Biochemist: The target is a bacterial (S)-ureidoglycine aminohydrolase cupin domain-containing protein.

Target sequence: MHAFKLKHPVPDLQPIGSVSLLGATPTAGDPQVAGAMIYGEPQDAFTCGLFSSTEGSFTMTYPFTEHATVLEGEAELTVAGGEPQRFAPGDSWFVKQGTEVEWKILTPRFVKHYLANVETR

Starting nanobody: QLQLVESGGGLVQAGGSMRLSCAASGSISDLRMGWHRQAPGKQRELVAAILDGAIYYDDSVKGRFTISRDNTKNTVYLQMNSLKVEDTAVYYCARIEIVYFRFRPYWGQGTQVTVSS

The two are predicted to dock like this:
Amino acid sequence: MHAFKLKHPVPDLQPIGSVSLLGATPTAGDPQVAGAMIYGEPQDAFTCGLFSSTEGSFTMTYPFTEHATVLEGEAELTVAGGEPQRFAPGDSWFVKQGTEVEWKILTPRFVKHYLANVETR
Amino acid sequence: QLQLVESGGGLVQAGGSMRLSCAASGSISDLRMGWHRQAPGKQRELVAAILDGAIYYDDSVKGRFTISRDNTKNTVYLQMNSLKVEDTAVYYCARIEIVYFRFRPYWGQGTQVTVSS
Repeated sequence: MHAFKLKHPVPDLQPIGSVSLLGATPTAGDPQVAGAMIYGEPQDAFTCGLFSSTEGSFTMTYPFTEHATVLEGEAELTVAGGEPQRFAPGDSWFVKQGTEVEWKILTPRFVKHYLANVETR
Repeated sequence: QLQLVESGGGLVQAGGSMRLSCAASGSISDLRMGWHRQAPGKQRELVAAILDGAIYYDDSVKGRFTISRDNTKNTVYLQMNSLKVEDTAVYYCARIEIVYFRFRPYWGQGTQVTVSS
């Protein structure tokens, strides 16, 4: 069991550089990302991990269906054609594979815990 | 599985130079490769990374360190010049696997670099 508590520091995350390396398009600033895989490998359909980003904005098309919970910081997510929604620690979302989303990281650091699955049918 | 073996570490005086090598067990030509370091009591941090011709350096090493690769030898290098005591750390070669918003570094065993004043 891996437990993540809102009132405790996030464990060590491994920095990898710009969010653009992940296939996102930065739209303000140049968010720097870090993370840790808890279960699975990047190429696996079913994975679980931690993701962090510094302040800024980017767009992405979701390559997987995701459930995620905010552990630290705040972000605003906007699904294409929809209204912006703000997420703070303890808030979660569910997003289907193929959804285009604009991310706004509103704090110097943002951390989420995610569960993700690549749908093949 | 790709194996990474670092070499070239050791003791060096401040202001000196050292070159680290990372031998990979297979092709690295299409892989993002990097060097990370971990000082005593600190978290591991990215020092430099290379993917194709794109190169990243941490601000603390810019102008002093140079990452390079030889794809025919499946080897990554870190040339470290003007070394400082604060560069003392275990240096890890890494392959960073990225598949659209999923990522994991894979580490070698590390090589100790000690910079004496």

Structural biologist: Every structure and every effect on binding here comes from prediction, not measurement.

Biochemist: Numbering sequentially along each chain, what does Ile98Val do in the nanobody's CDR3?

Structural biologist: It ranks about level with the starting design, which remains our template. Ile98 rests against the target's helical Leu21 and Leu22. Valine, one carbon smaller, keeps only Leu22, so this position's contact with Leu21 appears dispensable.

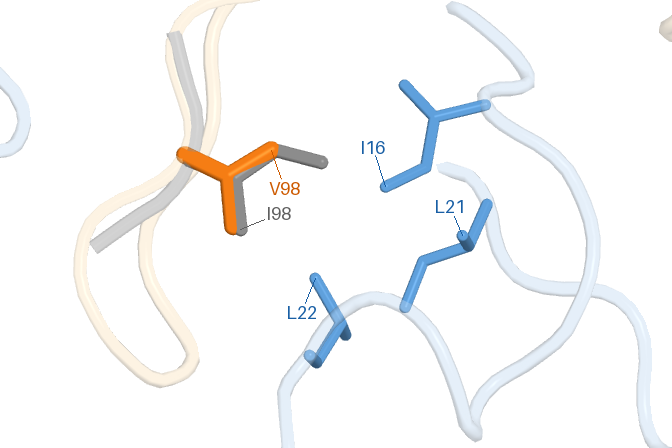
Ile98Val, with the old side chain in gray, the new one in orange, and target Ile16, Leu21 and Leu22 in blue. Throughout, dashed lines are the polar contacts of just the one model drawn; a bond that most other predictions lack is treated as absent in the text.

Biochemist: And Ile98Phe at the same position?

Structural biologist: That mutant scores far below the template. No reliable bound arrangement emerges, so its contacts are unknown. Since isoleucine and valine both fit, I infer that the space beside the target's leucines is too tight for a ring.

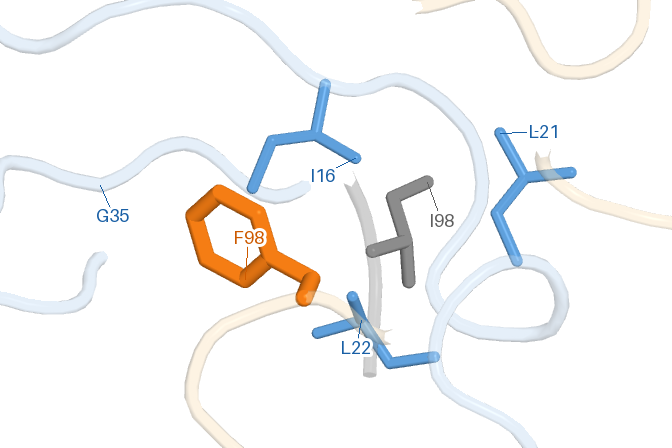
Ile98Phe beside target Ile16, Leu21, Leu22 and Gly35.

Biochemist: What about Leu31Tyr in CDR1?

Structural biologist: It ranks better and becomes the template. Neither side chain touches the target consistently. Elsewhere, the nanobody's Arg32 gains packing against target Leu21, while its Glu97 loses packing against target Pro42. Tyrosine may help position CDR1, but no direct contact explains the gain.

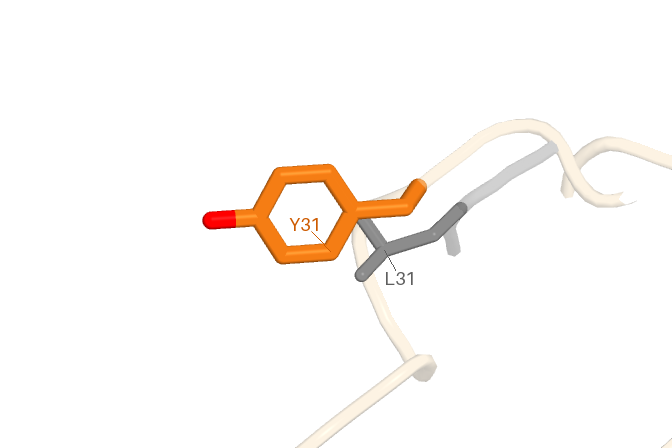
Leu31Tyr, with no target residue near enough to draw.

Biochemist: How does Ile96Trp in CDR3 fare?

Structural biologist: The calculation disfavors it. Tryptophan keeps isoleucine's contact with target Ile16 and adds Pro15. However, the nanobody's His36 loses a hydrogen bond to the Pro15 backbone, and its Ile98 and Phe103 lose target Leu22 and Phe51, respectively. The bulky ring seems to gain contact at its neighbors' expense.

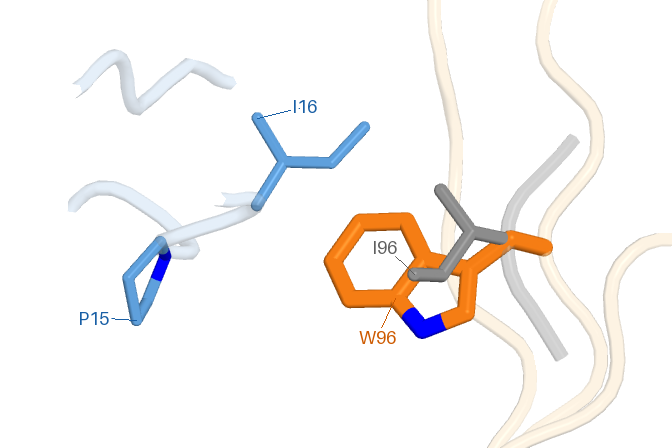
Ile96Trp with target Pro15 and Ile16.

Biochemist: Further along CDR3, what happens with Arg104Ser?

Structural biologist: This mutant ranks worse. Arginine forms a salt bridge with target Glu41, hydrogen-bonds to the Gly40 backbone and lies against Met37 and Pro42. Serine retains only Pro42, presumably because it has neither the reach nor the positive charge for the rest.

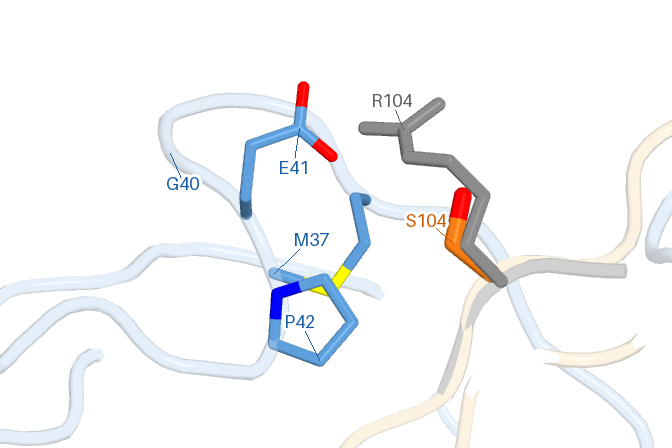
Arg104Ser with target Met37, Gly40, Glu41 and Pro42.

Biochemist: And Tyr100Gly, in the same loop?

Structural biologist: The ranking hardly moves, and the template stays. Tyrosine leans on target Pro63, whereas glycine only grazes Leu22, Met60, Pro63 and Phe64. Next door, the nanobody's Phe101 trades target Val19 and Ala24 for Tyr62. The loop apparently adjusts well enough to do without the ring at 100.

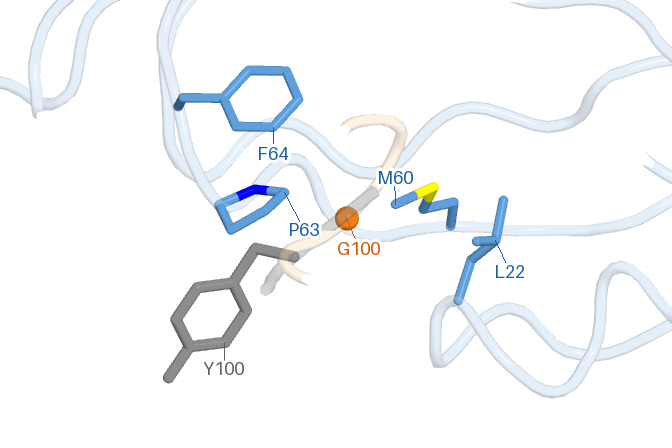
Tyr100Gly near target Leu22, Met60, Pro63 and Phe64.

Biochemist: Returning to position 104, what does Arg104Ile do?

Structural biologist: It ranks far worse, and the prediction cannot place the nanobody with confidence. Isoleucine cannot reproduce arginine's bonds to target Glu41 and Gly40. Serine loses those too and costs less, so a branched, nonpolar side chain may additionally disturb the loop or sit poorly by the acidic Glu41.

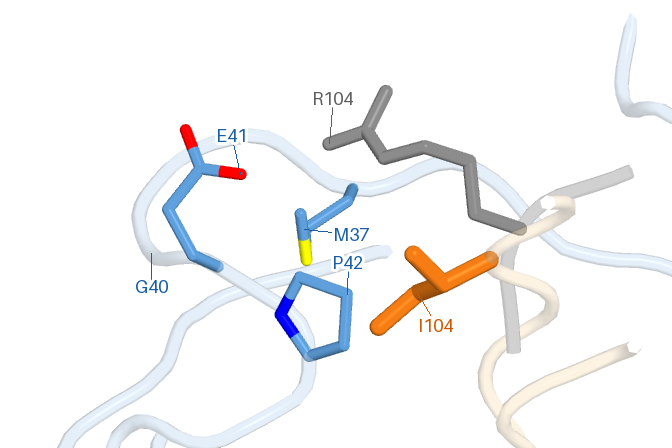
Arg104Ile beside target Met37, Gly40, Glu41 and Pro42.

Biochemist: What about Phe101Leu in CDR3?

Structural biologist: Leucine scores below the template. Phe101 occupies a hydrophobic pocket formed by target Val19, Leu22, Ala24, Phe51, Phe58, Met60 and Phe64. Leucine keeps Leu22, Met60 and Phe64 and adds Pro63, but loses the others. It is suitably nonpolar, yet probably too small to fill the space as the ring does.

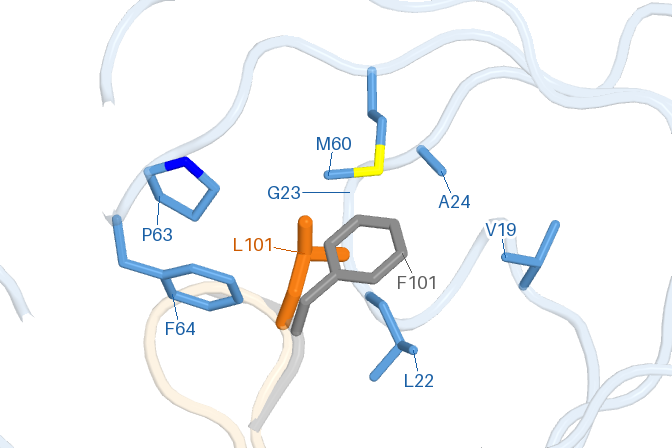
Phe101Leu among target residues including Val19, Leu22, Ala24, Met60 and Phe64.

Biochemist: How does Asp30Gly in CDR1 compare?

Structural biologist: It is essentially a tie, so Asp30 stays. Neither residue has a lasting contact with the target, which may be why removing the charge matters so little. The nanobody's Arg102 adds a hydrogen bond to the target's Ala45 backbone, without evident benefit.

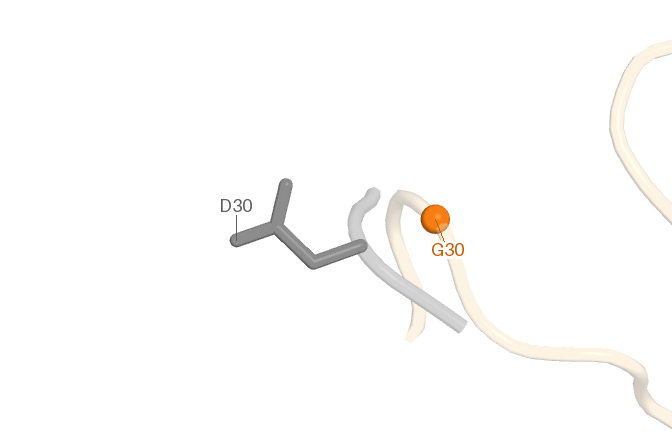
Asp30Gly, with no target residue within drawing range.

Biochemist: What does the calculation make of Phe101Ile?

Structural biologist: It strongly disfavors the mutant and gives no dependable complex. Like leucine, isoleucine lacks the ring that reaches target Phe51 and Phe58. The two are the same size, so the extra penalty may come from shape: isoleucine branches right beside the backbone, which could hinder entry into the pocket.

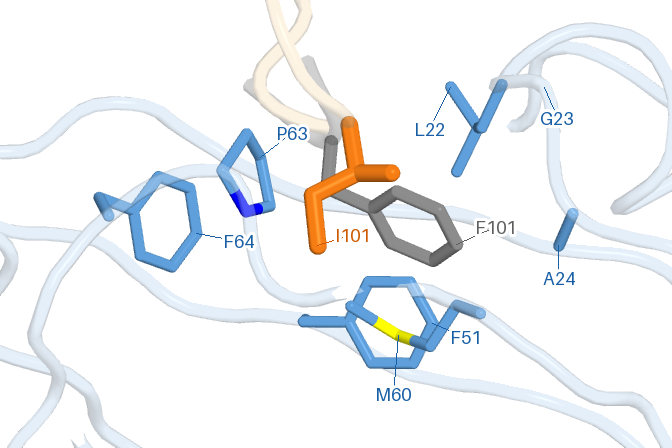
Phe101Ile with target residues including Leu22, Ala24, Phe51, Met60 and Phe64.

Biochemist: And Phe101Val?

Structural biologist: Valine scores far below the template, again with no trustworthy placement. It shares isoleucine's early branch and is shorter still, so it probably replaces little of phenylalanine's packing. Together, the changes at 101 suggest that this pocket needs reach and shape as well as hydrophobicity.

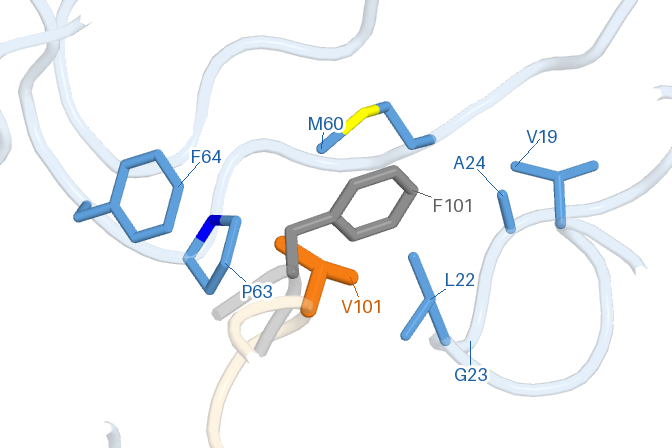
Phe101Val with target residues including Val19, Leu22, Ala24, Met60 and Phe64.

Biochemist: What happens with Phe103Tyr, also in CDR3?

Structural biologist: It ranks much worse, leaving the bound arrangement uncertain. Phe103 nestles against target Ile16, Leu22, Ala34, Gly35 and Phe51. Tyrosine adds only a hydroxyl, but burying one is costly without room and a hydrogen-bond partner, and this nonpolar patch may offer neither.

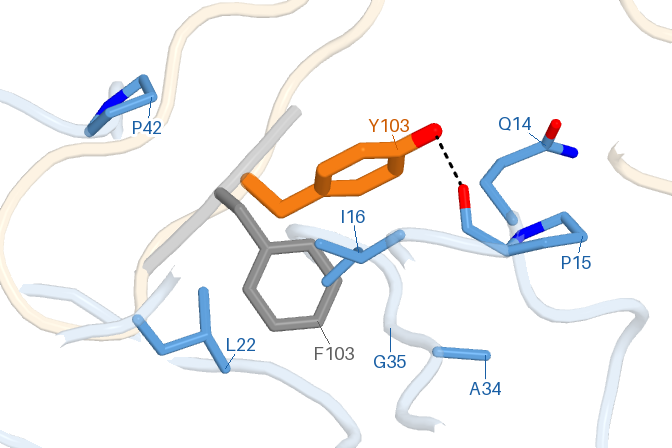
Phe103Tyr near target residues including Ile16, Leu22, Ala34 and Gly35.

Biochemist: And Pro105Ser, toward the end of that loop?

Structural biologist: The two score about alike, and the template keeps proline. Pro105 touches target Gln14 and Ile16. Serine gives up Ile16 but stays against Gln14 and gains a backbone hydrogen bond with it, plausibly an even exchange.

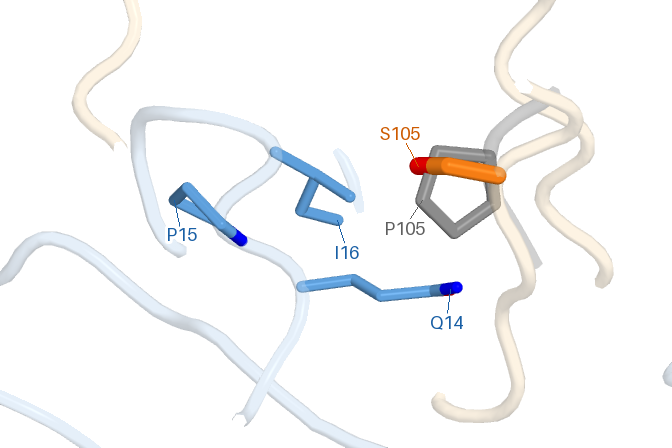
Pro105Ser alongside target Gln14, Pro15 and Ile16.

Biochemist: How does Ile96Pro fare?

Structural biologist: It is heavily disfavored, with no convincing bound structure to inspect. Ile96 sits against target Ile16 at the base of CDR3. Proline restricts the backbone and removes its amide hydrogen, so it may distort the loop as well as disturb that contact.

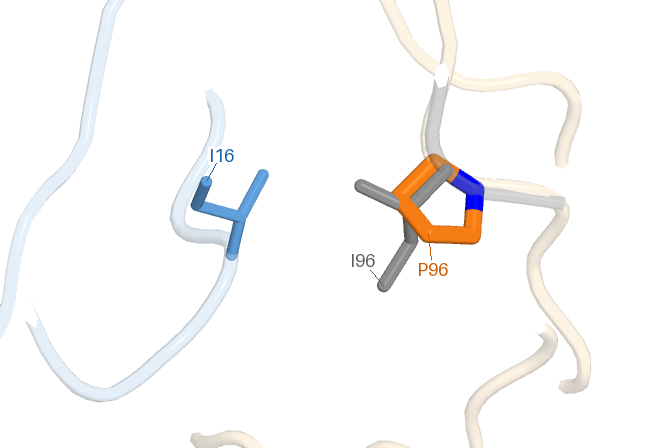
Ile96Pro laid onto the earlier design's pose, with target Ile16.

Biochemist: What about Tyr56Asp in CDR2?

Structural biologist: The calculation favors it, and it joins Leu31Tyr in the template. Tyrosine only brushes target Gln32, and aspartate makes no persistent contact. The nanobody's Arg104 even loses its hydrogen bond to the target's Gly40 backbone, so the contacts do not account for the improvement.

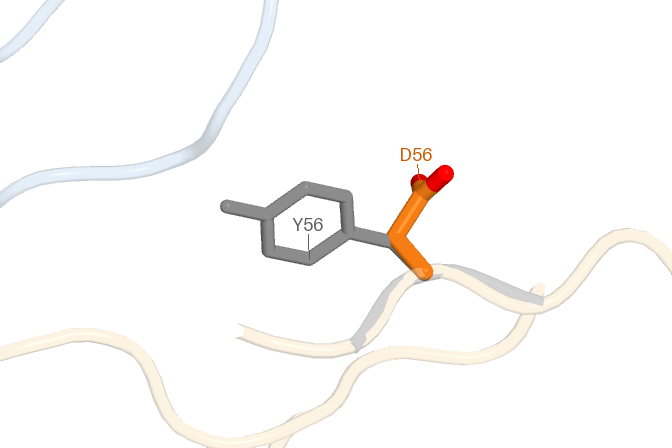
Tyr56Asp, with the old binder laid onto the new pose and no target residue close enough to draw.

Biochemist: What does Arg32Tyr do in CDR1?

Structural biologist: It scores below the new template. Both residues hydrogen-bond to the target's Ile16 backbone and touch Leu21, so the cost may lie elsewhere. Although the nanobody's Arg104 regains its bond to target Gly40, its Ile98 and Phe103 lose target Ile16 and Phe51, respectively, and its Tyr106 loses a hydrogen bond to target Glu41.

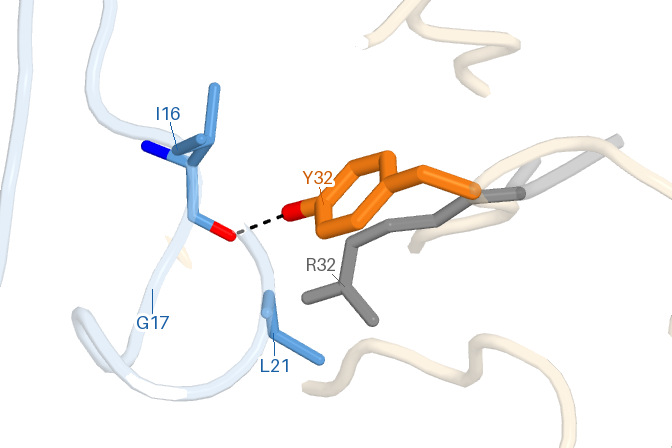
Arg32Tyr with target Ile16, Gly17 and Leu21.

Biochemist: And Glu97Asp in CDR3?

Structural biologist: This mutant scores above the template and replaces it. Glutamate skims target Pro42 and Gln43, while aspartate lies near the like-charged target Glu41, which hardly explains a gain. The nanobody's framework residues His36, Gln43 and Arg44 now pack against target Ile16, Pro15 and Gln14, respectively. Meanwhile, its Arg32 loses target Ile16 and Leu21, and His36 loses its bond to Pro15. The shorter side chain may let the nanobody settle differently.

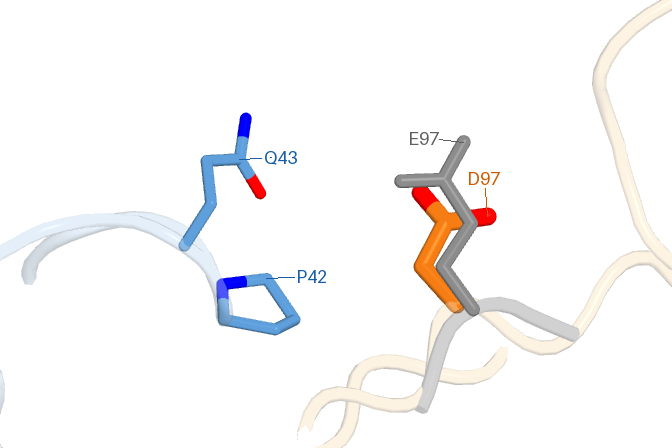
Glu97Asp near target Pro42 and Gln43.

Biochemist: How does Phe103Ile compare?

Structural biologist: It ranks about the same, so phenylalanine stays. Isoleucine preserves the contacts with target Ile16, Leu22, Ala34 and Gly35, missing only Phe51. Set beside the tyrosine result, this suggests that nonpolar character matters more at 103 than an aromatic ring.

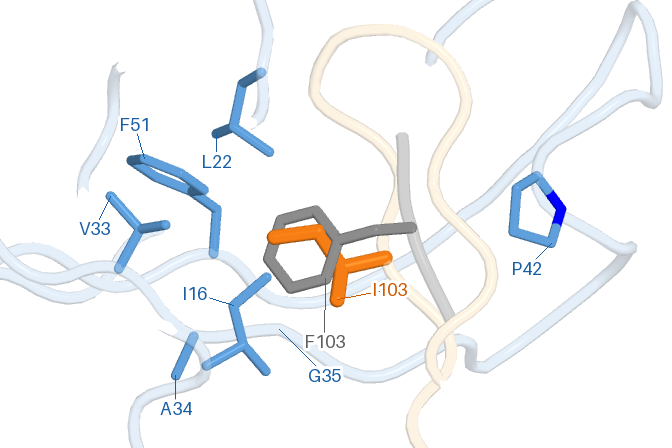
Phe103Ile among target residues including Ile16, Leu22, Ala34, Gly35 and Phe51.

Biochemist: Which design ranks best overall?

Structural biologist: Leu31Tyr + Tyr56Asp + Glu97Asp, which ranks far better than the start and has a confidently predicted interface.

Its sequence is: QLQLVESGGGLVQAGGSMRLSCAASGSISDYRMGWHRQAPGKQRELVAAILDGAIDYDDSVKGRFTISRDNTKNTVYLQMNSLKVEDTAVYYCARIDIVYFRFRPYWGQGTQVTVSS

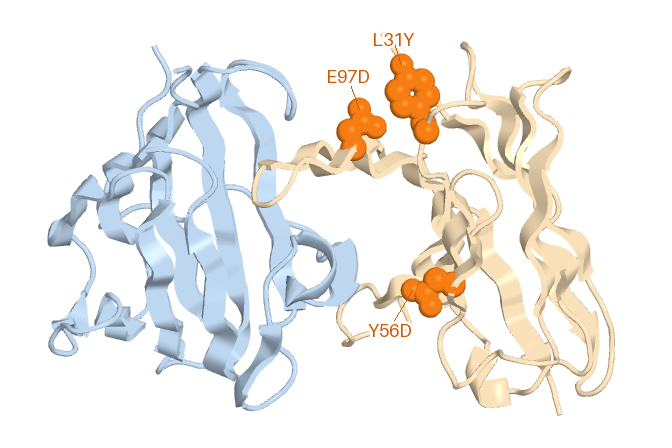
The whole final complex, with the target pale blue, the nanobody pale orange, and the side chains of Tyr31, Asp56 and Asp97 as orange spheres.

Biochemist: So what does this target want from a binder?

Structural biologist: The predictions favor a CDR3 with a hydrophobic center and a polar flank. They prefer phenylalanine at 101, in the pocket lined by target Leu22, Phe51, Phe58 and Met60. Position 103 accepts phenylalanine or isoleucine, 98 accepts isoleucine or valine, and 96 does best with isoleucine against target Ile16.

On the flank, they favor arginine at 104, paired with target Glu41. The nanobody's Arg102 hydrogen-bonds to target Thr47 and the nearby loop backbone, though no mutant tests its importance. The nanobody's Tyr31, Asp56 and Asp97 are favored, apparently indirectly, while positions 30, 100 and 105 tolerate the changes tried.

The predictions argue against bulky rings at 96 or 98, proline at 96, and tyrosine at 32 or 103. They also disfavor serine or isoleucine at 104 and aliphatic replacements at 101, especially those that branch next to the backbone.